Shaping a minibinder against an Immunity protein 35 domain

A phenylalanine projects from a helix of the target with a leucine beside it, offering a nonpolar ledge next to a stretch of loop rich in small residues. The target is an Immunity protein 35 domain-containing protein from Burkholderiales, possibly a single domain of it, and the binder is a 71-residue minibinder. All structures and outcomes here are computed, and none has been confirmed by experiment.

Target sequence: MTTQHTADEAVQAYLRRLEQAMDNFGSALPVNANRPPHQLAITSIDEHDFGWVYFYDSAEYVKTGDFLHSLAGNAPVIVDRTTCKLYSCGTAHPVEYYVEEFRKGVRRPL

Starting binder: TAIELVDKLIEEGSLSDDELKELIAELKKPSPENVEVYKKLYKALGLPDVDGDGSNVNFNHIVEAAEYIAQ

The predicted pose of the binder on its target:
Amino acid sequence: MTTQHTADEAVQAYLRRLEQAMDNFGSALPVNANRPPHQLAITSIDEHDFGWVYFYDSAEYVKTGDFLHSLAGNAPVIVDRTTCKLYSCGTAHPVEYYVEEFRKGVRRPL
Amino acid sequence: TAIELVDKLIEEGSLSDDELKELIAELKKPSPENVEVYKKLYKALGLPDVDGDGSNVNFNHIVEAAEYIAQ
């Protein structure tokens, strides 16, 4: 049985990997070569019987409230309480759609 | 309106701060139409194709995208 503390640690590790992916893309763009590294922050956590849904955004947006730094396409992450595996959501449907796919076992873990 | 803003960005090379905020706000709404907007944006940036679910959208900072396209 996964605790929320353990789920938090797993999501933070995933967010660190996302930051590196964003930085790797940004470093390939000439205009972005000298930009500070991306930082992501958890913004809210919804608890369910199956586990948790974690929402996140850029740390800069969280810190400053400047909407120009708020991300797009930052779909939430589902954490399974029994396995601590993480599952992505897509951007085509509301989060409830992806939670239902997770409950049906049709999504694969990250 | 998100597709119109991305079309403008690609054709004109810039958006105002208000237009960027509108684009971000629209793209935060989950929809299949917005997956098509991500596909167009990623093509303009030279990034891999976005899947039909939009689950592989990896470049999420719209201001950086606009700055790249502007050069």

At the start, the binder's second helix lies across that ledge, target F67 and L68. Its loops meet target L71 to G73 and T91 to P94, and its fourth helix reaches target R35. Each variant is made from, and compared with, the best design so far, called the parent. Residues belong to the binder unless marked as the target's.

I24F is predicted to impair binding severely. I24, in the second helix, fits against target F67, L68 and S70, whereas the variant cannot be placed reliably on the target. Both side chains are nonpolar, so the likely difficulty is shape: a rigid ring may not fit where isoleucine does.

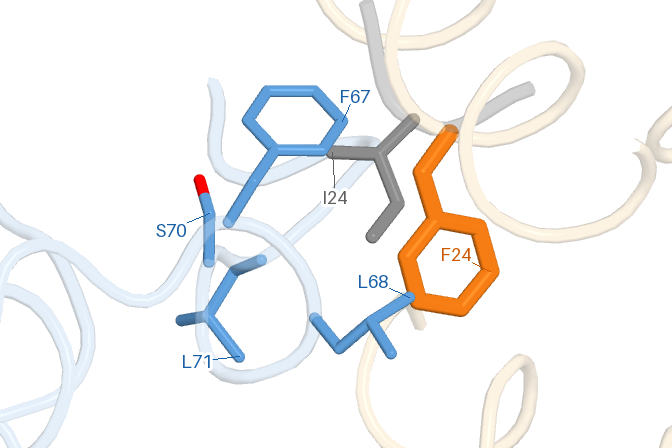
I24F beside target F67, L68, S70 and L71, with the old side chain gray, the new one orange and target residues blue. Only one of the repeated predictions is pictured each time, with dashes for its possible hydrogen bonds; the text goes by what most predictions agree on, which may be fewer bonds.

K28Y+Y38F brings a large predicted loss. In the parent, K28 forms a salt bridge with target D57, leans on target F67, and hydrogen-bonds to target S70 and the L71 backbone. Y38 hydrogen-bonds to the backbone of target G73. The variant has no dependable pose, and removing either the lysine's charge or the tyrosine's hydroxyl could be responsible.

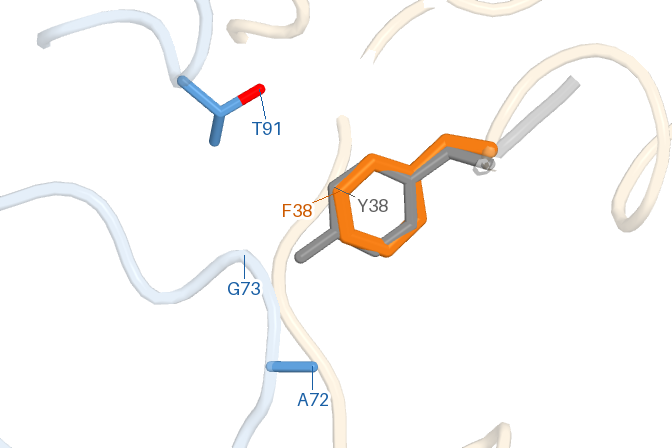
Y38F with target A72, G73 and T91.

With L20F+I62V+E64D, predicted affinity falls. F20 still meets target L68, and D64 keeps the hydrogen bond to target H38 while forming a salt bridge with target R35. However, the shorter V62 only grazes target A72, and V63 leaves target L68. Looser packing along the fourth helix may outweigh the new charge pair.

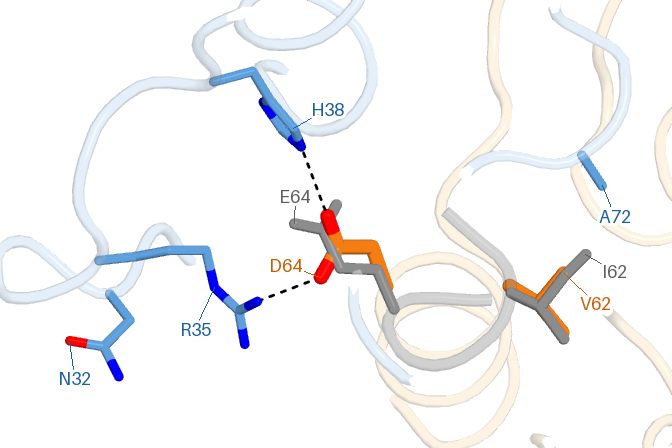
E64D and I62V with target N32, R35, H38 and A72.

K21Y+S31M+P32Y is expected to be a much weaker binder. The parent's K21 lies over target F67 and L68, S31 pairs its backbone with target T91 and A92, and P32 sits at the start of the third helix. Added bulk or the loss of proline's rigidity might disturb this arrangement, but the variant's placement is too uncertain to tell.

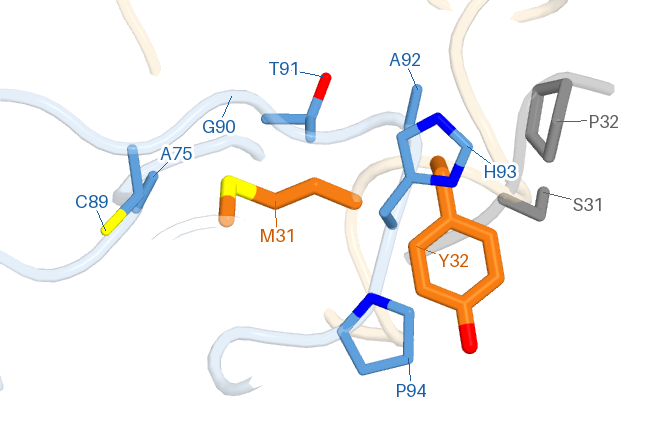
S31M and P32Y, laid onto the parent's pose, with target A75 and C89 through P94.

N60L leaves predicted affinity about the same. Leucine keeps the backbone hydrogen bond with target A72 but gives up the packing around it. Elsewhere, F59 gains contact with target L18 and Y56, while D53 loses target Y98. The asparagine side chain appears dispensable, though with no gain the parent stays.

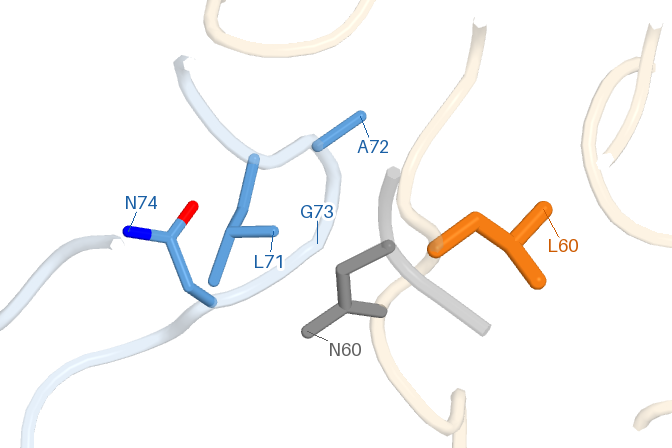
N60L with target L71, A72, G73 and N74.

K21H+E67Q is predicted to improve binding and becomes the parent. H21 keeps contact with target F67 but not L68. Q67 gives up the salt bridge to target R35 and only brushes target L29, V31 and N32, while V57 settles against target G73. These contacts do not readily explain the gain, and neither replacement can be credited alone.

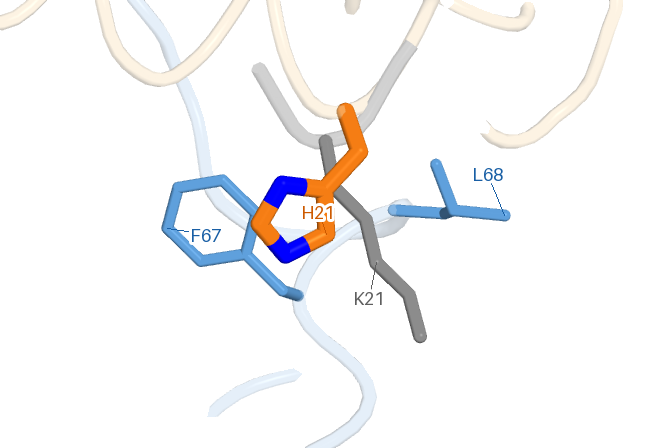
K21H with target F67 and L68.

Predicted affinity falls sharply with V35K+N60D. V35 rests on target A72's counterpart in the other loop, target A92, whereas K35 finds no lasting partner. D60 hydrogen-bonds to target H38 instead of the target A72 backbone, and Y38 loses its packing against target A72 and G73. Charged groups may be poorly suited to these small, uncharged surfaces.

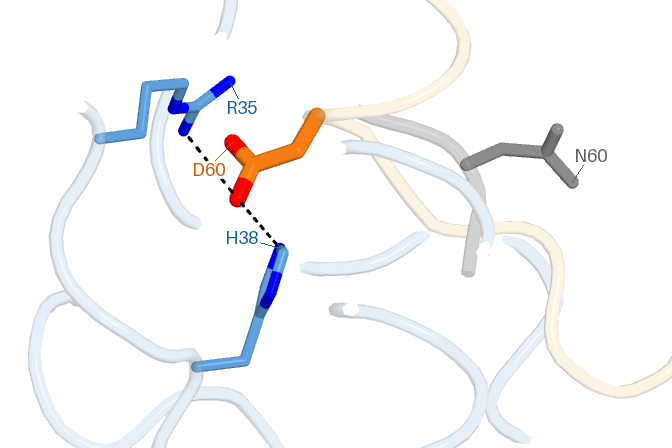
N60D with target R35 and H38, the parent laid onto the new pose.

L20R+L45N+L47D is predicted to weaken binding greatly. Position 20 is marginal to target L68 before and after. L45 and L47 both cover target F25; N45 stays against the ring, but D47 scarcely reaches it, and D53 loses its backbone pairing with target T91 and A92. Short polar side chains probably make a poor cover for an aromatic ring.

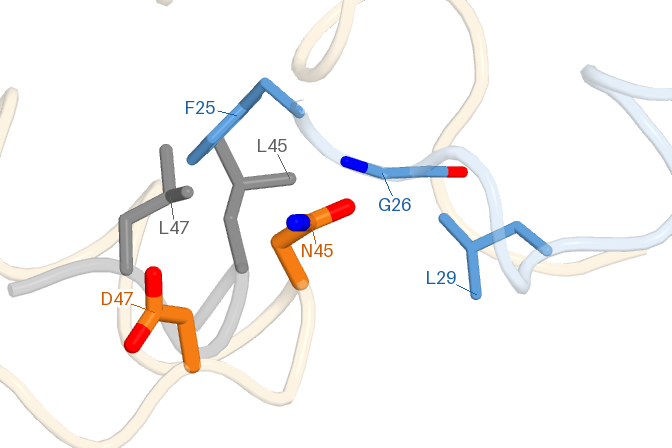
L45N and L47D with target F25, G26 and L29.

V63I makes no appreciable difference to predicted binding and is not kept. Either side chain sits against target L68, and N60 regains packing with target A72. There seems to be room for the extra carbon, but little reward for it.

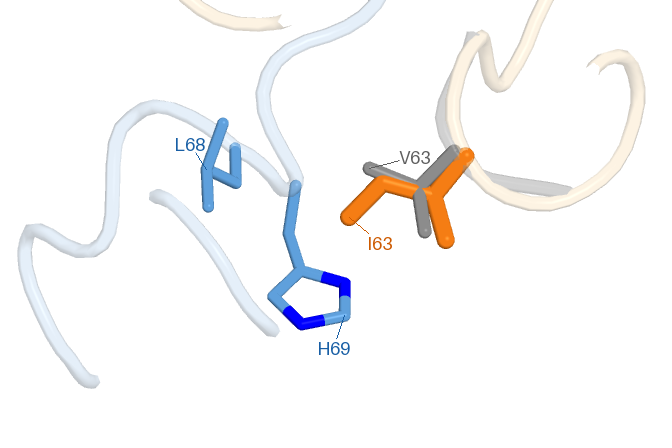
V63I with target L68 and H69.

L47N alone produces a large predicted loss. Asparagine still touches target F25, but the binder shifts, bringing Y42 and H61 onto that ring while D53 loses its hydrogen bonds to target T91, A92 and Y98. This suggests that a short amide at position 47 cannot hold the binder in register as leucine's hydrocarbon does.

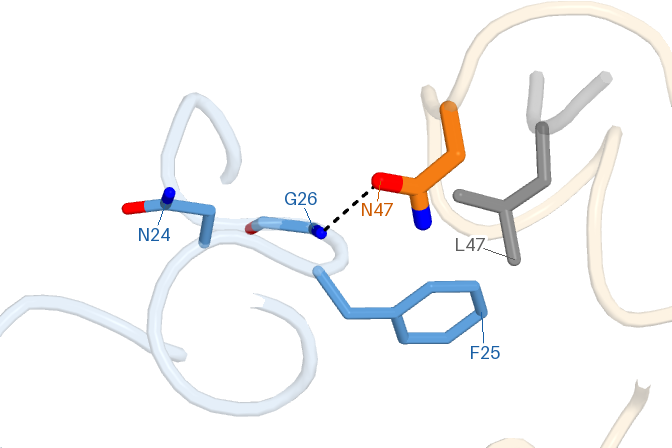
L47N with target N24, F25 and G26.

K28T+L45F+Y68Q is expected to be a far weaker binder. No reliable complex emerges, so only the parent's contacts offer clues. Threonine has neither the reach nor the charge with which K28 engages target D57. The other replacements alter L45 against target F25 and Y68 against target F25 and L29, so any of them could contribute.

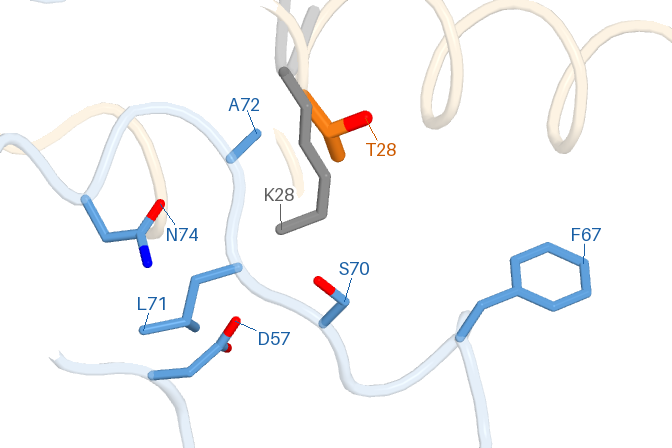
K28T with target D57, F67, S70, L71, A72 and N74.

With F59G, predicted affinity rises, and the replacement is carried forward. The phenylalanine's contact with target M22 disappears, and the glycine makes a backbone-to-backbone hydrogen bond with target G73. Glycine's small size and conformational freedom probably let the main chains approach, enough to offset lost packing of Y38 with target A72 and H61 with target L71.

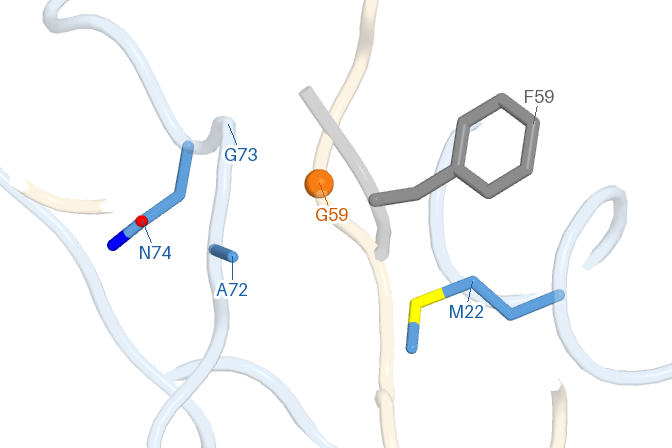
F59G with target M22, A72, G73 and N74.

S55I is predicted to impair binding. Serine only skims target S88 to G90 and R107, while isoleucine lodges against target G73. Meanwhile V35 leaves target A92, and hydrogen bonds from D53 to target Y98 and from G54 to target T91 vanish. The new packing seems to draw the loop away from better interactions.

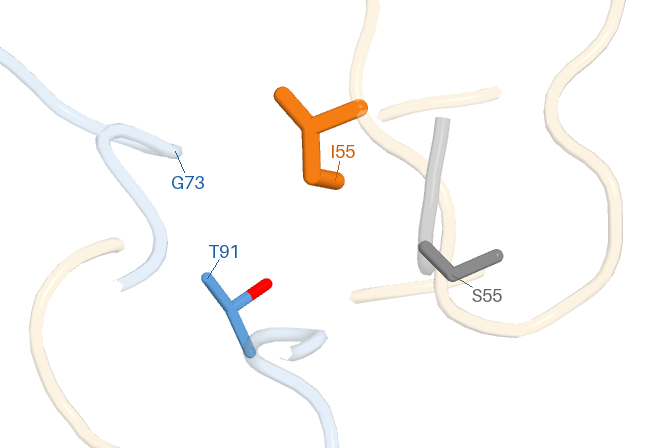
S55I with target G73 and T91, the parent laid onto the new pose.

For D53Y+G59Y+Q67W, the predicted loss is large. D53 pairs with the backbone of target T91 and A92, hydrogen-bonds to target Y98 and forms a salt bridge with target R107; Y53 holds nothing steadily. In the shifted pose, W67 lacks the hydrogen bond that Q67 now makes to target R35, although Y59 retains the backbone bond to target G73. Losing D53 is a plausible cause, but it is not tested alone.

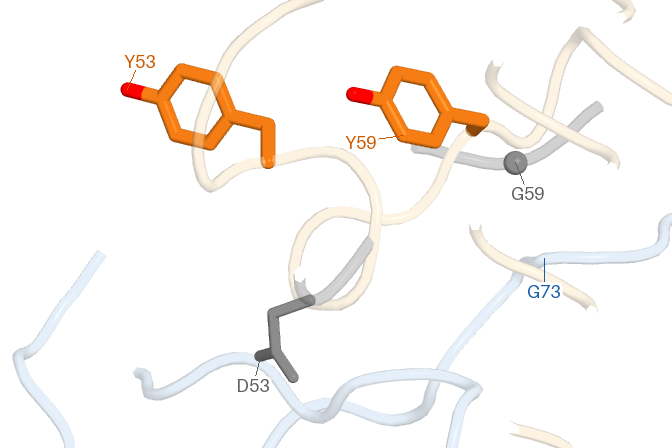
D53Y and G59Y with target G73, the parent laid onto the new pose.

S31Y+L45R+E64N makes predicted affinity fall steeply. Y31 loses serine's backbone pairing with target T91 and A92, R45 hardly meets target F25, and N64 exchanges a hydrogen bond to target H38 for contact with target L71. The binder moves, perhaps because several separate footholds loosen together.

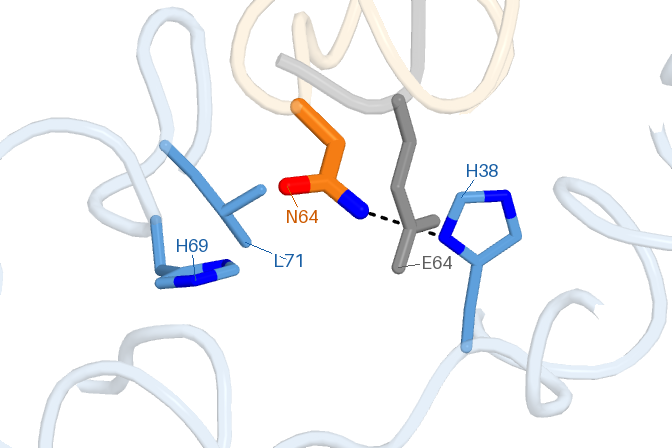
E64N with target H38, H69 and L71, the parent laid onto the new pose.

S31I+L47K+N60I is predicted to strengthen binding and becomes the parent. I31 keeps the backbone bond to target T91, and I60 keeps the one to target A72. K47 lies against target F25, presumably using a long hydrocarbon stem that asparagine and aspartate lack. P32, Y38 and H61 gain packing with target A92, A72 and L71, respectively. This may account for the gain, which belongs to the set as a whole.

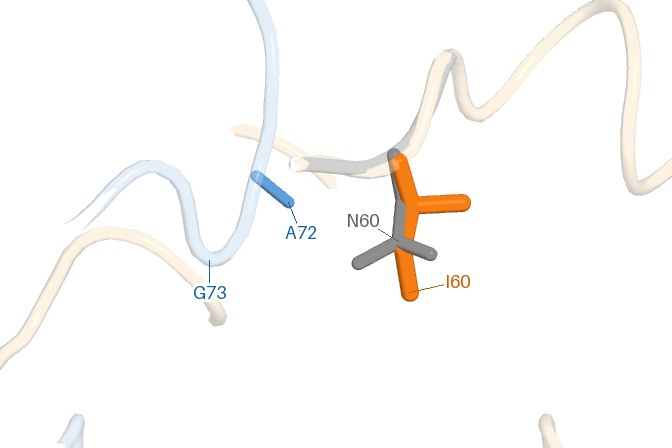
N60I with target A72 and G73.

A25L+K28A gives a large predicted loss. Both original residues touch target F67, and neither new one keeps a stable contact. Alanine cannot reproduce lysine's bonds to target D57, S70 and L71, which is the likelier explanation, although the larger L25 may also contribute.

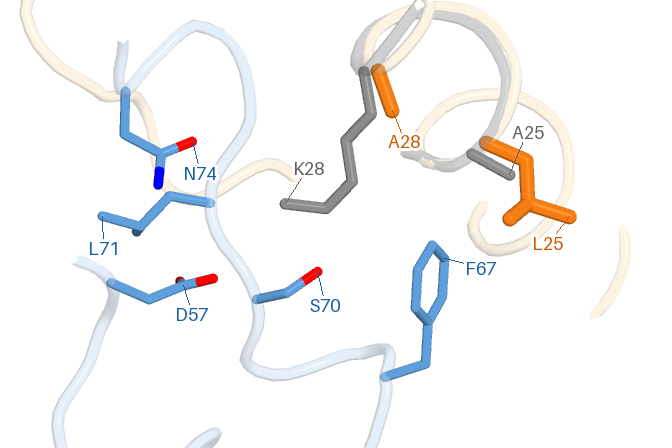
K28A and A25L with target D57, F67, S70, L71 and N74.

The best design overall carries K21H+S31I+L47K+F59G+N60I+E67Q. Its interface is modelled with confidence, and it is expected to be a much stronger binder than the starting design.

Final binder: TAIELVDKLIEEGSLSDDELHELIAELKKPIPENVEVYKKLYKALGKPDVDGDGSNVNGIHIVEAAQYIAQ

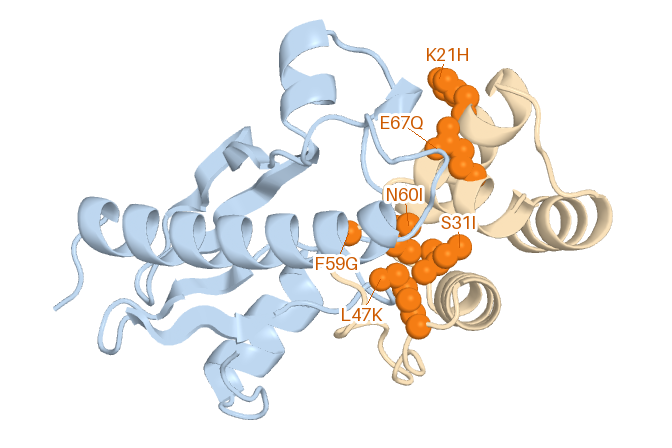
The final complex, with the target pale blue, the binder pale orange and side chains that differ from the start as orange spheres.

The predictions favor a binder with a compact aliphatic side chain at position 24, against target F67 and L68, and a long, positive K28 reaching target D57. They also favor keeping D53 by target T91, A92, Y98 and R107. Every variant lacking K28 or D53 fares much worse, though each carries other replacements too. Around target F25, the preference appears to be for hydrocarbon: leucine at position 45, and leucine or the stem of lysine at 47.

Along the target's loops, the predictions favor backbone pairing, with glycine at position 59 against target G73, position 60 bonded to target A72, and position 31 bonded to target T91. Asparagine, leucine and isoleucine all preserve that bond at 60, as serine and isoleucine do at 31. The clearest things to avoid are phenylalanine at 24, asparagine at 47 and isoleucine at 55. Combined replacements also argue, less directly, against charges at 35 and 60 and against methionine or tyrosine at 31.